# Shaping a nanobody interface against a HicA family toxin

A surface crowded with charged and polar groups poses a chemical problem for any partner, since each group that is buried gives up water and needs something in return. The site studied here, on a type II toxin-antitoxin system HicA family toxin from the Terrabacteria group, mixed arginine, lysine, histidine and aspartate with scattered nonpolar residues across strands, loops and helices. The binder was a 119-residue nanobody (VHH). All structures and outcomes described here were computed, and none was measured.

Target sequence: MPELPVLNARQVIAALKTAGFEVIRQKGSHVRLQHPDGRTVTVPDHRGQDIGRGLLRKILRDAELSRDEFVSLLKK

Starting nanobody: QVQLVESGGGLVQAGGSLRLSCAASGSILSNDDLGWYRQAPGKQRELVAAIDGEGDTDYADSVKGRFTISRDNAKNTVYLQMNSLKPGDTAVYYCNLLRIGDDWYINYWGQGTQVTVSS

A model of the two together, with the target as the first chain:
Amino acid sequence: MPELPVLNARQVIAALKTAGFEVIRQKGSHVRLQHPDGRTVTVPDHRGQDIGRGLLRKILRDAELSRDEFVSLLKK
Amino acid sequence: QVQLVESGGGLVQAGGSLRLSCAASGSILSNDDLGWYRQAPGKQRELVAAIDGEGDTDYADSVKGRFTISRDNAKNTVYLQMNSLKPGDTAVYYCNLLRIGDDWYINYWGQGTQVTVSS
């Protein structure tokens, strides 16, 4: 299986928005997003730092997005 | 592991007040982000109020000035004081605890408490 790409918080948030998630809370260095069906994810946004791959996998699990679905959303 | 149990819901007339409590079975850590969400039948779950570890709060526009979130970490409890209740506040209210580490996070959710506001 190819590894997940290295991404910053803005790229991850943009892909989640394309998948239908909306930002519902942004305080300090973290952004909380929720899909209309109740799925909730959190993305730390640390000044352009990359998202660790373990955290990205957790985010995708909570968003219920496969790796292939997520990678396709990055182009949008 | 943390279990969250909400209480304080019930039936109240419009204009009335309720205080919701959410008891955590484990410790609430100083960095935990705490919140209340609500879901009415046929509607999406929405954020009502949140409070972070520094005491910063956020409220839905529909409840600003009427609802107040607070936390008591020593008692492992988060509260929602709801004043000037309206029928549109009728929903199941859920407590949420978000814990974030360096490369992980965990959301804990309660099972909810019903709030019904009659006209």

Residues were numbered sequentially along each chain, without an antibody numbering scheme. Every mutation was made in the binder, and each trial was built on and compared with the best design so far.

## The binder's three CDR loops

In the first trial, making D52E in CDR2 sent predicted binding down. The mutation lengthened an acidic side chain by one methylene group. Neither the starting design nor the variant could be placed reliably on the target, so contacts offered no explanation.

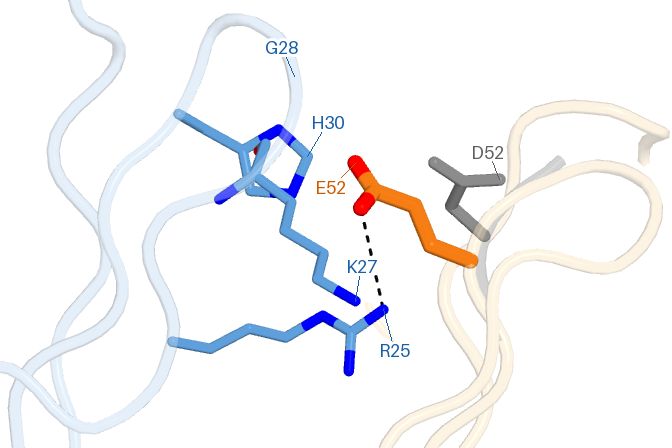
D52E near target Arg25, Lys27, Gly28 and His30, with the old side chain gray, the new one orange and target residues blue. These views use one predicted model apiece and draw its polar contacts as dashes; the text counts only contacts that most of the models share.

The variant combining D33L in CDR1, A50G in CDR2, and D103H and N107I in CDR3 was a weaker predicted binder than the starting design. It shed two negative charges and gained nonpolar surface, but its placement remained uncertain and no single mutation could be blamed.

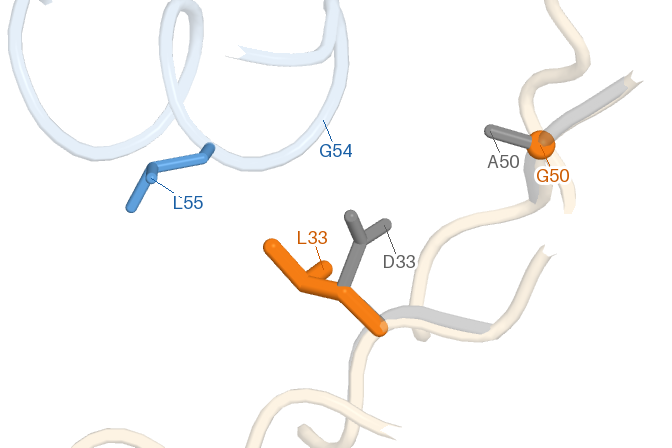
D33L and A50G with target Gly54 and Leu55, the old binder overlaid on the new pose.

As for L98R in CDR3, the binder ended up with poorer modelled binding. A cation replacing a hydrocarbon might be unwelcome near a basic surface, although without a dependable pose this was conjecture.

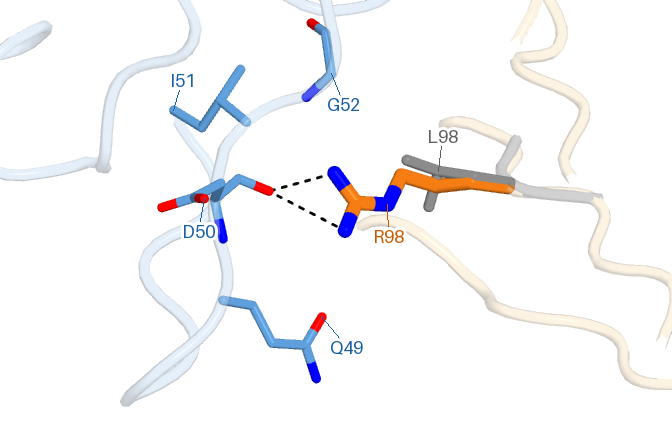
L98R with target Gln49, Asp50, Ile51 and Gly52, the old binder overlaid on the new pose.

D52N and D58L in CDR2, together with D103E and Y105F in CDR3, were expected to lower affinity. The set removed two carboxylates, lengthened another and deleted a phenolic hydroxyl. Again no trustworthy arrangement emerged, and the starting design stayed in place.

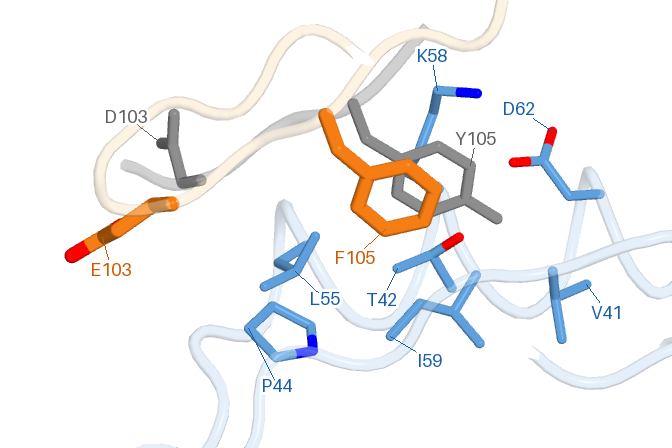
Y105F and D103E with target Val41, Thr42, Pro44, Leu55, Lys58, Ile59 and Asp62.

## CDR3 and the surface around target His46 and Arg32

In the presence of D102I in CDR3, predicted binding appeared enhanced. The binder now adopted a credible pose, in which Ile102 grazed target His46, Gln49 and Leu55. Such light contact hardly explained the gain by itself; plausibly, removing a charge made this part of the loop cheaper to bring against the target. D102I was carried forward.

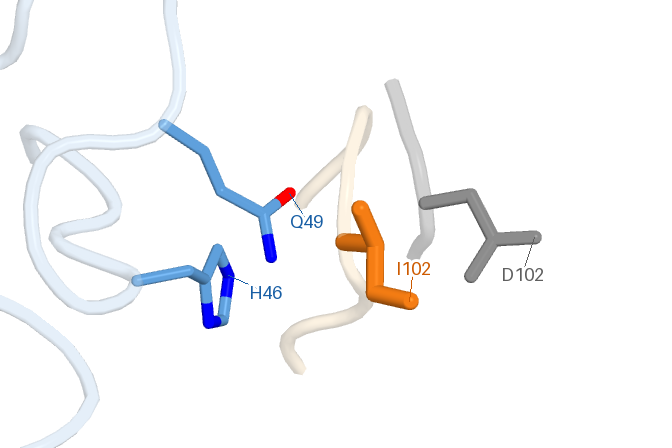
D102I beside target His46 and Gln49.

When N107D was made further along CDR3, predicted binding went up. The binder's Asn107 had formed a hydrogen bond with target Arg32, and aspartate turned this into a salt bridge, probably because it added a complementary charge with almost no change of shape. The backbone of binder Ile102 also gained a hydrogen bond to target His46. N107D joined the best design so far.

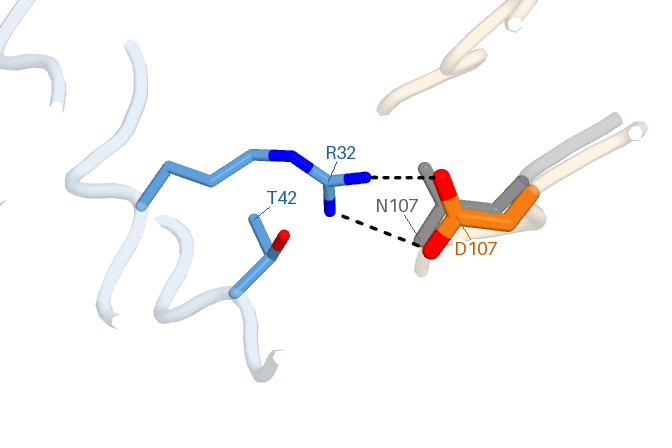
N107D beside target Arg32 and Thr42.

The G101Y variant, altered in CDR3, was a weaker predicted binder than the best design so far. Binder Gly101 had made a backbone hydrogen bond to target His46, whereas tyrosine only brushed target His30. Binder Trp104 settled against target Gly54, Leu55 and Lys58, but binder Asp33, Ile100 and Asp103 lost contacts with target His30, Pro44 and the Gly52 backbone, respectively. In this background, replacing the flexible glycine seemed to shift the loop at a net cost.

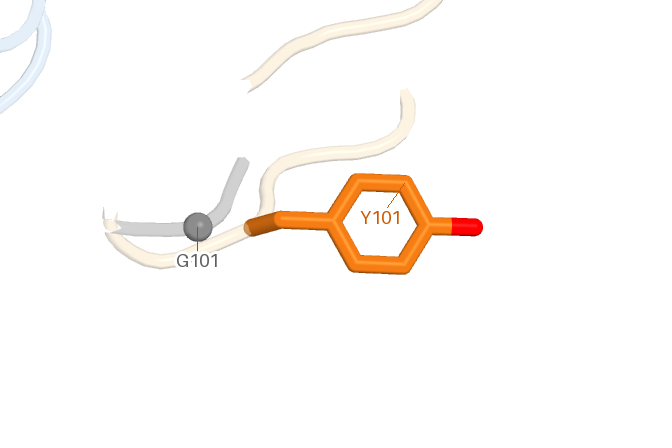
G101Y, with no target residue near enough to be drawn.

## CDR2, CDR3 and the target's strands and helices

With D52W and D58W in CDR2 and I100Q and W104K in CDR3, the binder ended up with far worse predicted binding. Its Asp58 had formed salt bridges with target Arg25 and Lys27, which its Asp52 only skimmed. Binder Ile100 had rested on target His30 and Pro44, while Trp104 lightly met target Pro44 and Leu55. Exchanging acids for aromatics and nonpolar groups for polar ones left no reliable pose, and the individual effects could not be separated.

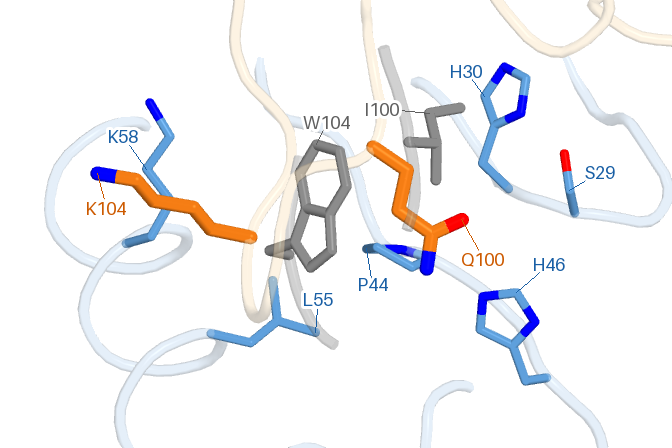
I100Q and W104K with target Ser29, His30, Pro44, His46, Leu55 and Lys58, the variant overlaid on the earlier design's pose.

Y105S in CDR3 was expected to lower affinity sharply. The binder's Tyr105 had lain across target Thr42, Pro44, Leu55 and Lys58 and made a hydrogen bond to target Asp62, linking a strand to the helical face. With serine, the complex could no longer be modelled with confidence. Serine kept a hydroxyl but presumably lacked both the surface to cover this patch and the length to reach the carboxylate.

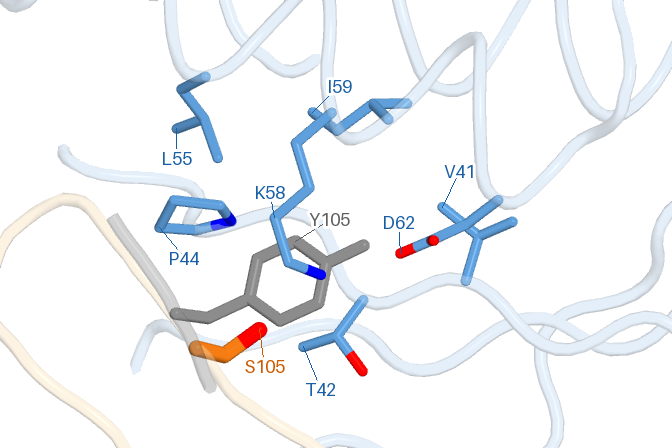
Y105S with target Val41, Thr42, Pro44, Leu55, Lys58, Ile59 and Asp62.

In the presence of D52E in CDR2 and G101Y, D103Q and I106Y in CDR3, computed binding appeared enhanced. Binder Glu52 formed a hydrogen bond with target Ser29, where aspartate had only skimmed target Arg25 and Lys27. Binder Gln103 gave up the aspartate's contact with target Leu55, but kept its hydrogen bond to the target's Gly52 backbone and added one to the Asp50 backbone, as a longer amide able to donate and accept might. Binder Tyr101 sat lightly by target Pro44 and His46, and position 106 made no lasting contact before or after.

Binder positions 101 and 102 lost their backbone hydrogen bonds to target His46, while binder Asp33, Ile102 and Trp104 gained packing against target Arg25, Gln49 and Leu55, respectively. All four mutations were carried forward, and none could be credited alone. D52E and G101Y had each fared worse singly in earlier backgrounds, so they either depended on context or were offset by their companions.

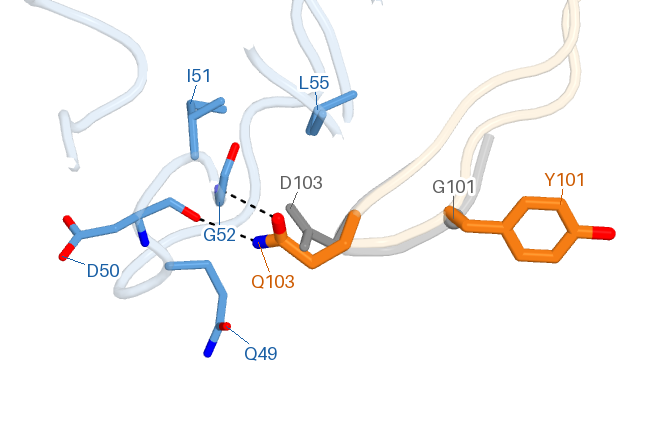
D103Q and G101Y with target Gln49, Asp50, Ile51, Gly52 and Leu55.

Making Y105I in CDR3 sent predicted binding steeply down. Isoleucine retained the tyrosine's contacts with target Thr42, Pro44 and Leu55, but reached neither Lys58 nor Asp62, and binder Leu98 came away from target His30. Together with the serine result, this suggested that neither a hydroxyl nor nonpolar bulk sufficed, and that tyrosine served by combining a broad ring with a distant polar tip.

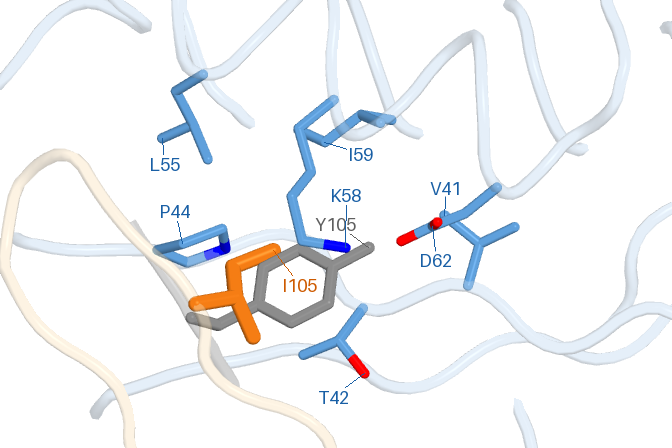
Y105I with target Val41, Thr42, Pro44, Leu55, Lys58, Ile59 and Asp62.

The variant carrying I51F in CDR2 and L98Y, Y101R and Y105L in CDR3 was a much weaker predicted binder than the best design so far. It had no dependable pose. Binder Ile51 and Tyr101 had been marginal contacts, but Leu98 had nestled against target His30, Arg32 and Thr42, where a larger ring might not fit. Losing binder Tyr105 was a likely contributor, though not isolated here.

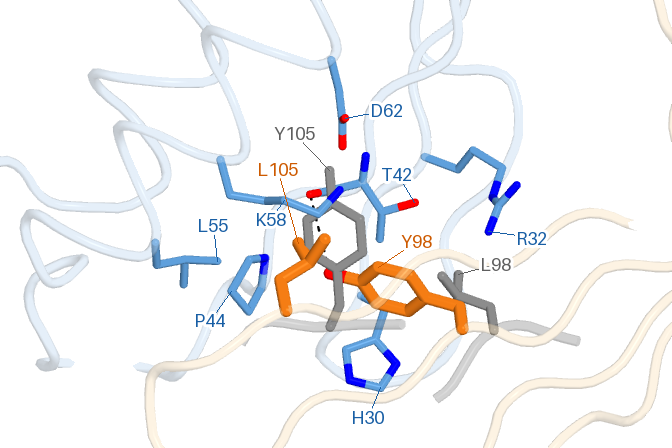
Y105L and L98Y with target His30, Arg32, Thr42, Pro44, Leu55, Lys58 and Asp62.

## The surface around target Arg25, Lys27 and His30

As for D33G in CDR1, the binder ended up with far poorer modelled binding. Its Asp33 had fitted against target Arg25 and His30, with a salt bridge to the former and a hydrogen bond to the latter. Glycine kept no stable contact. Binder Glu52 took up a salt bridge with target Arg25, but charge pairing alone apparently could not replace the close fit of the aspartate.

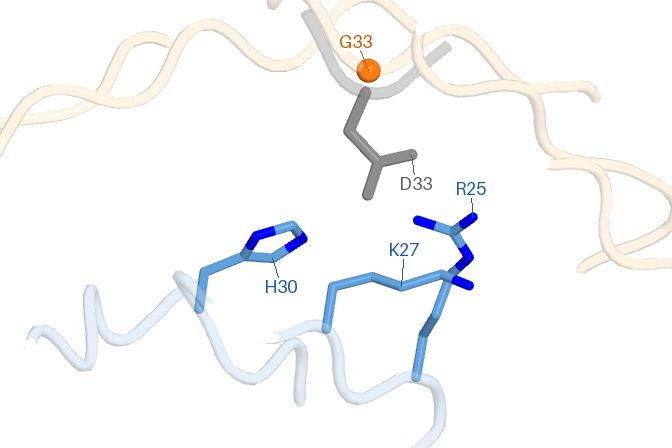
D33G beside target Arg25, Lys27 and His30.

D33E in CDR1, D56L and D58Y in CDR2, and I102L in CDR3 were together expected to lower affinity greatly. Binder Glu33 still paired with target Arg25 but lost target His30. Binder Leu56 abandoned the salt bridge to target Lys27, and Tyr58 merely brushed target Arg25 where aspartate had bridged both basic residues. Binder Leu102 stayed against target His46 and regained a backbone hydrogen bond to it, but left target Gln49.

Elsewhere, binder Glu52 paired with target Arg25 and binder Trp104 met target Gly54, while binder Arg45 and Leu98 lost contacts with target Gln34 and His30, respectively. The removal of the CDR2 charges was a plausible cause of the decline, although the blame could not be divided.

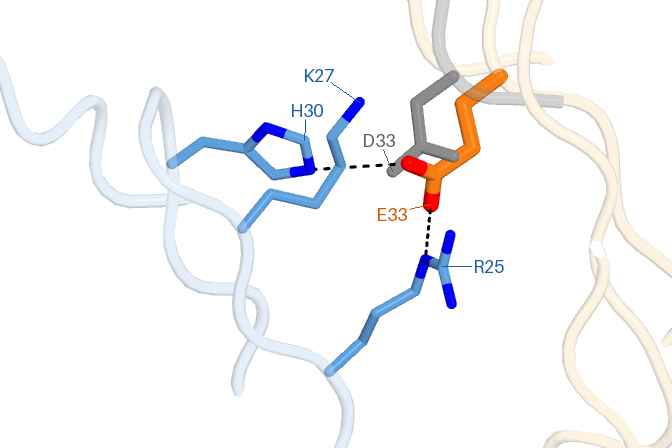
D33E beside target Arg25, Lys27 and His30.

In the presence of I100L in CDR3, predicted binding appeared diminished. The binder's Ile100 had fitted against target Ser29, His30 and Pro44, whereas leucine held only His30. Binder Asp33 and Ile102 also lost packing against target Arg25 and Gln49, respectively. Since the two side chains are isomers, the position of the branch probably mattered more than hydrophobicity.

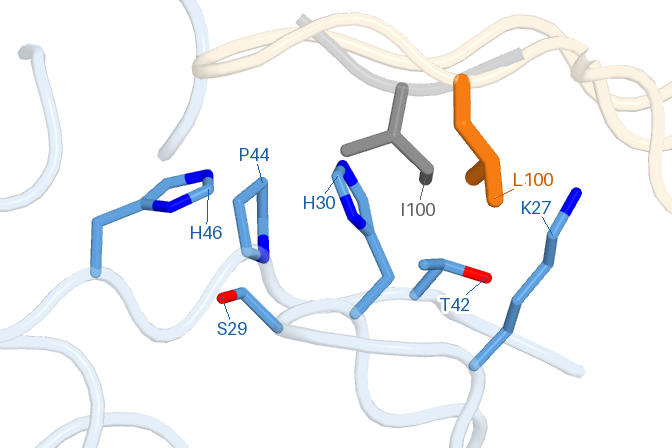
I100L with target Lys27, Ser29, His30, Thr42, Pro44 and His46.

When I51Y was made in CDR2, predicted binding stayed about level. Both isoleucine and tyrosine only grazed target Arg25, so the position seemed peripheral to the interface. The mutation was not retained.

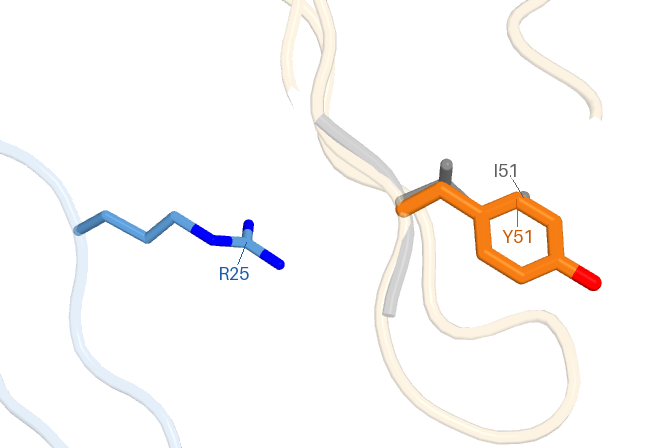
I51Y near target Arg25.

The D56V variant, altered in CDR2, was a far weaker predicted binder than the best design so far. The binder's Asp56 had lain against target Lys27 in a salt bridge, and valine kept only a glancing contact. Binder Asp58 also lost its bridge to that lysine, and binder Asp33 its packing against target Arg25 and His30, although binder Trp104 gained contact with target Gly54. The carboxylate therefore seemed to help hold the neighboring acids in register.

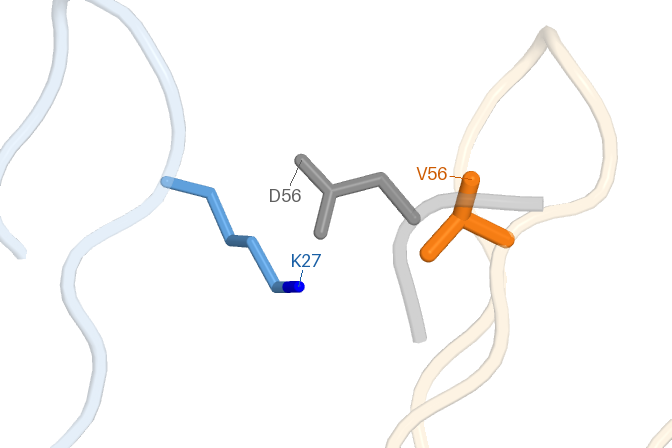
D56V beside target Lys27.

As for D58E in CDR2, the binder ended up with predicted binding much as before. Glutamate kept the aspartate's salt bridge to target Arg25 but not the one to Lys27, and binder Ile100 lost contact with target Pro44. Retaining the charge was apparently enough, perhaps because binder Asp56 still paired with the lysine. The mutation was not adopted.

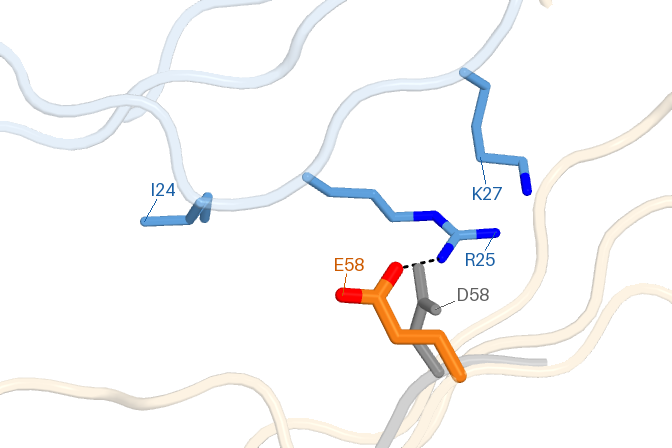
D58E with target Ile24, Arg25 and Lys27.

## The interface as a whole

The overall best design came from the tenth trial and carried D52E, G101Y, D102I, D103Q, I106Y and N107D. Its predicted binding was far better than that of the starting design, and its interface was modelled with moderate confidence.

Final nanobody: QVQLVESGGGLVQAGGSLRLSCAASGSILSNDDLGWYRQAPGKQRELVAAIEGEGDTDYADSVKGRFTISRDNAKNTVYLQMNSLKPGDTAVYYCNLLRIYIQWYYDYWGQGTQVTVSS

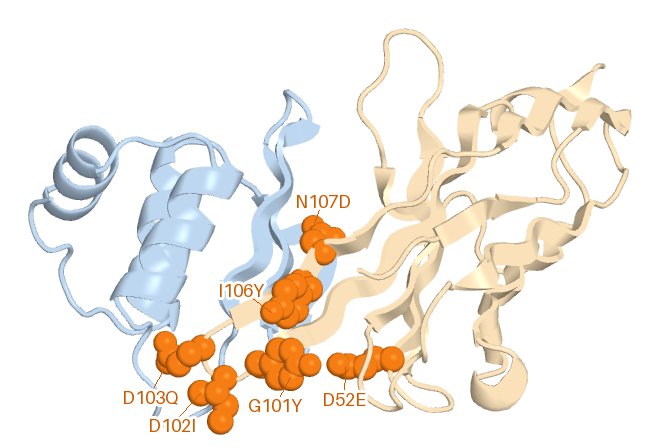
The final complex, with the target pale blue, the binder pale orange and side chains differing from the start shown as orange spheres.

The predictions favored a binder that met the target's basic residues with well-placed acids: Asp33 against target Arg25 and His30, Asp56 against target Lys27, aspartate or glutamate at 58 against target Arg25, and Asp107 against target Arg32. In CDR3 they favored Tyr105 reaching from target Thr42 to Asp62, Ile100 against target Ser29, His30 and Pro44, and isoleucine over aspartate at 102.

Other binder contacts were present in the model but less well tested. Leu98 and Trp104 supplied packing, and Glu52 and Gln103 formed hydrogen bonds to target loops. Tyr37 and Asn96 bonded to target Arg32, Gln44 and Arg45 to target Gln34, and Leu47 and Ala50 rested on target Arg25.

The predictions disfavored stripping acids from the binder where it faced target Arg25 and Lys27, replacing its Tyr105 with a small or aliphatic residue, and treating leucine as interchangeable with its Ile100.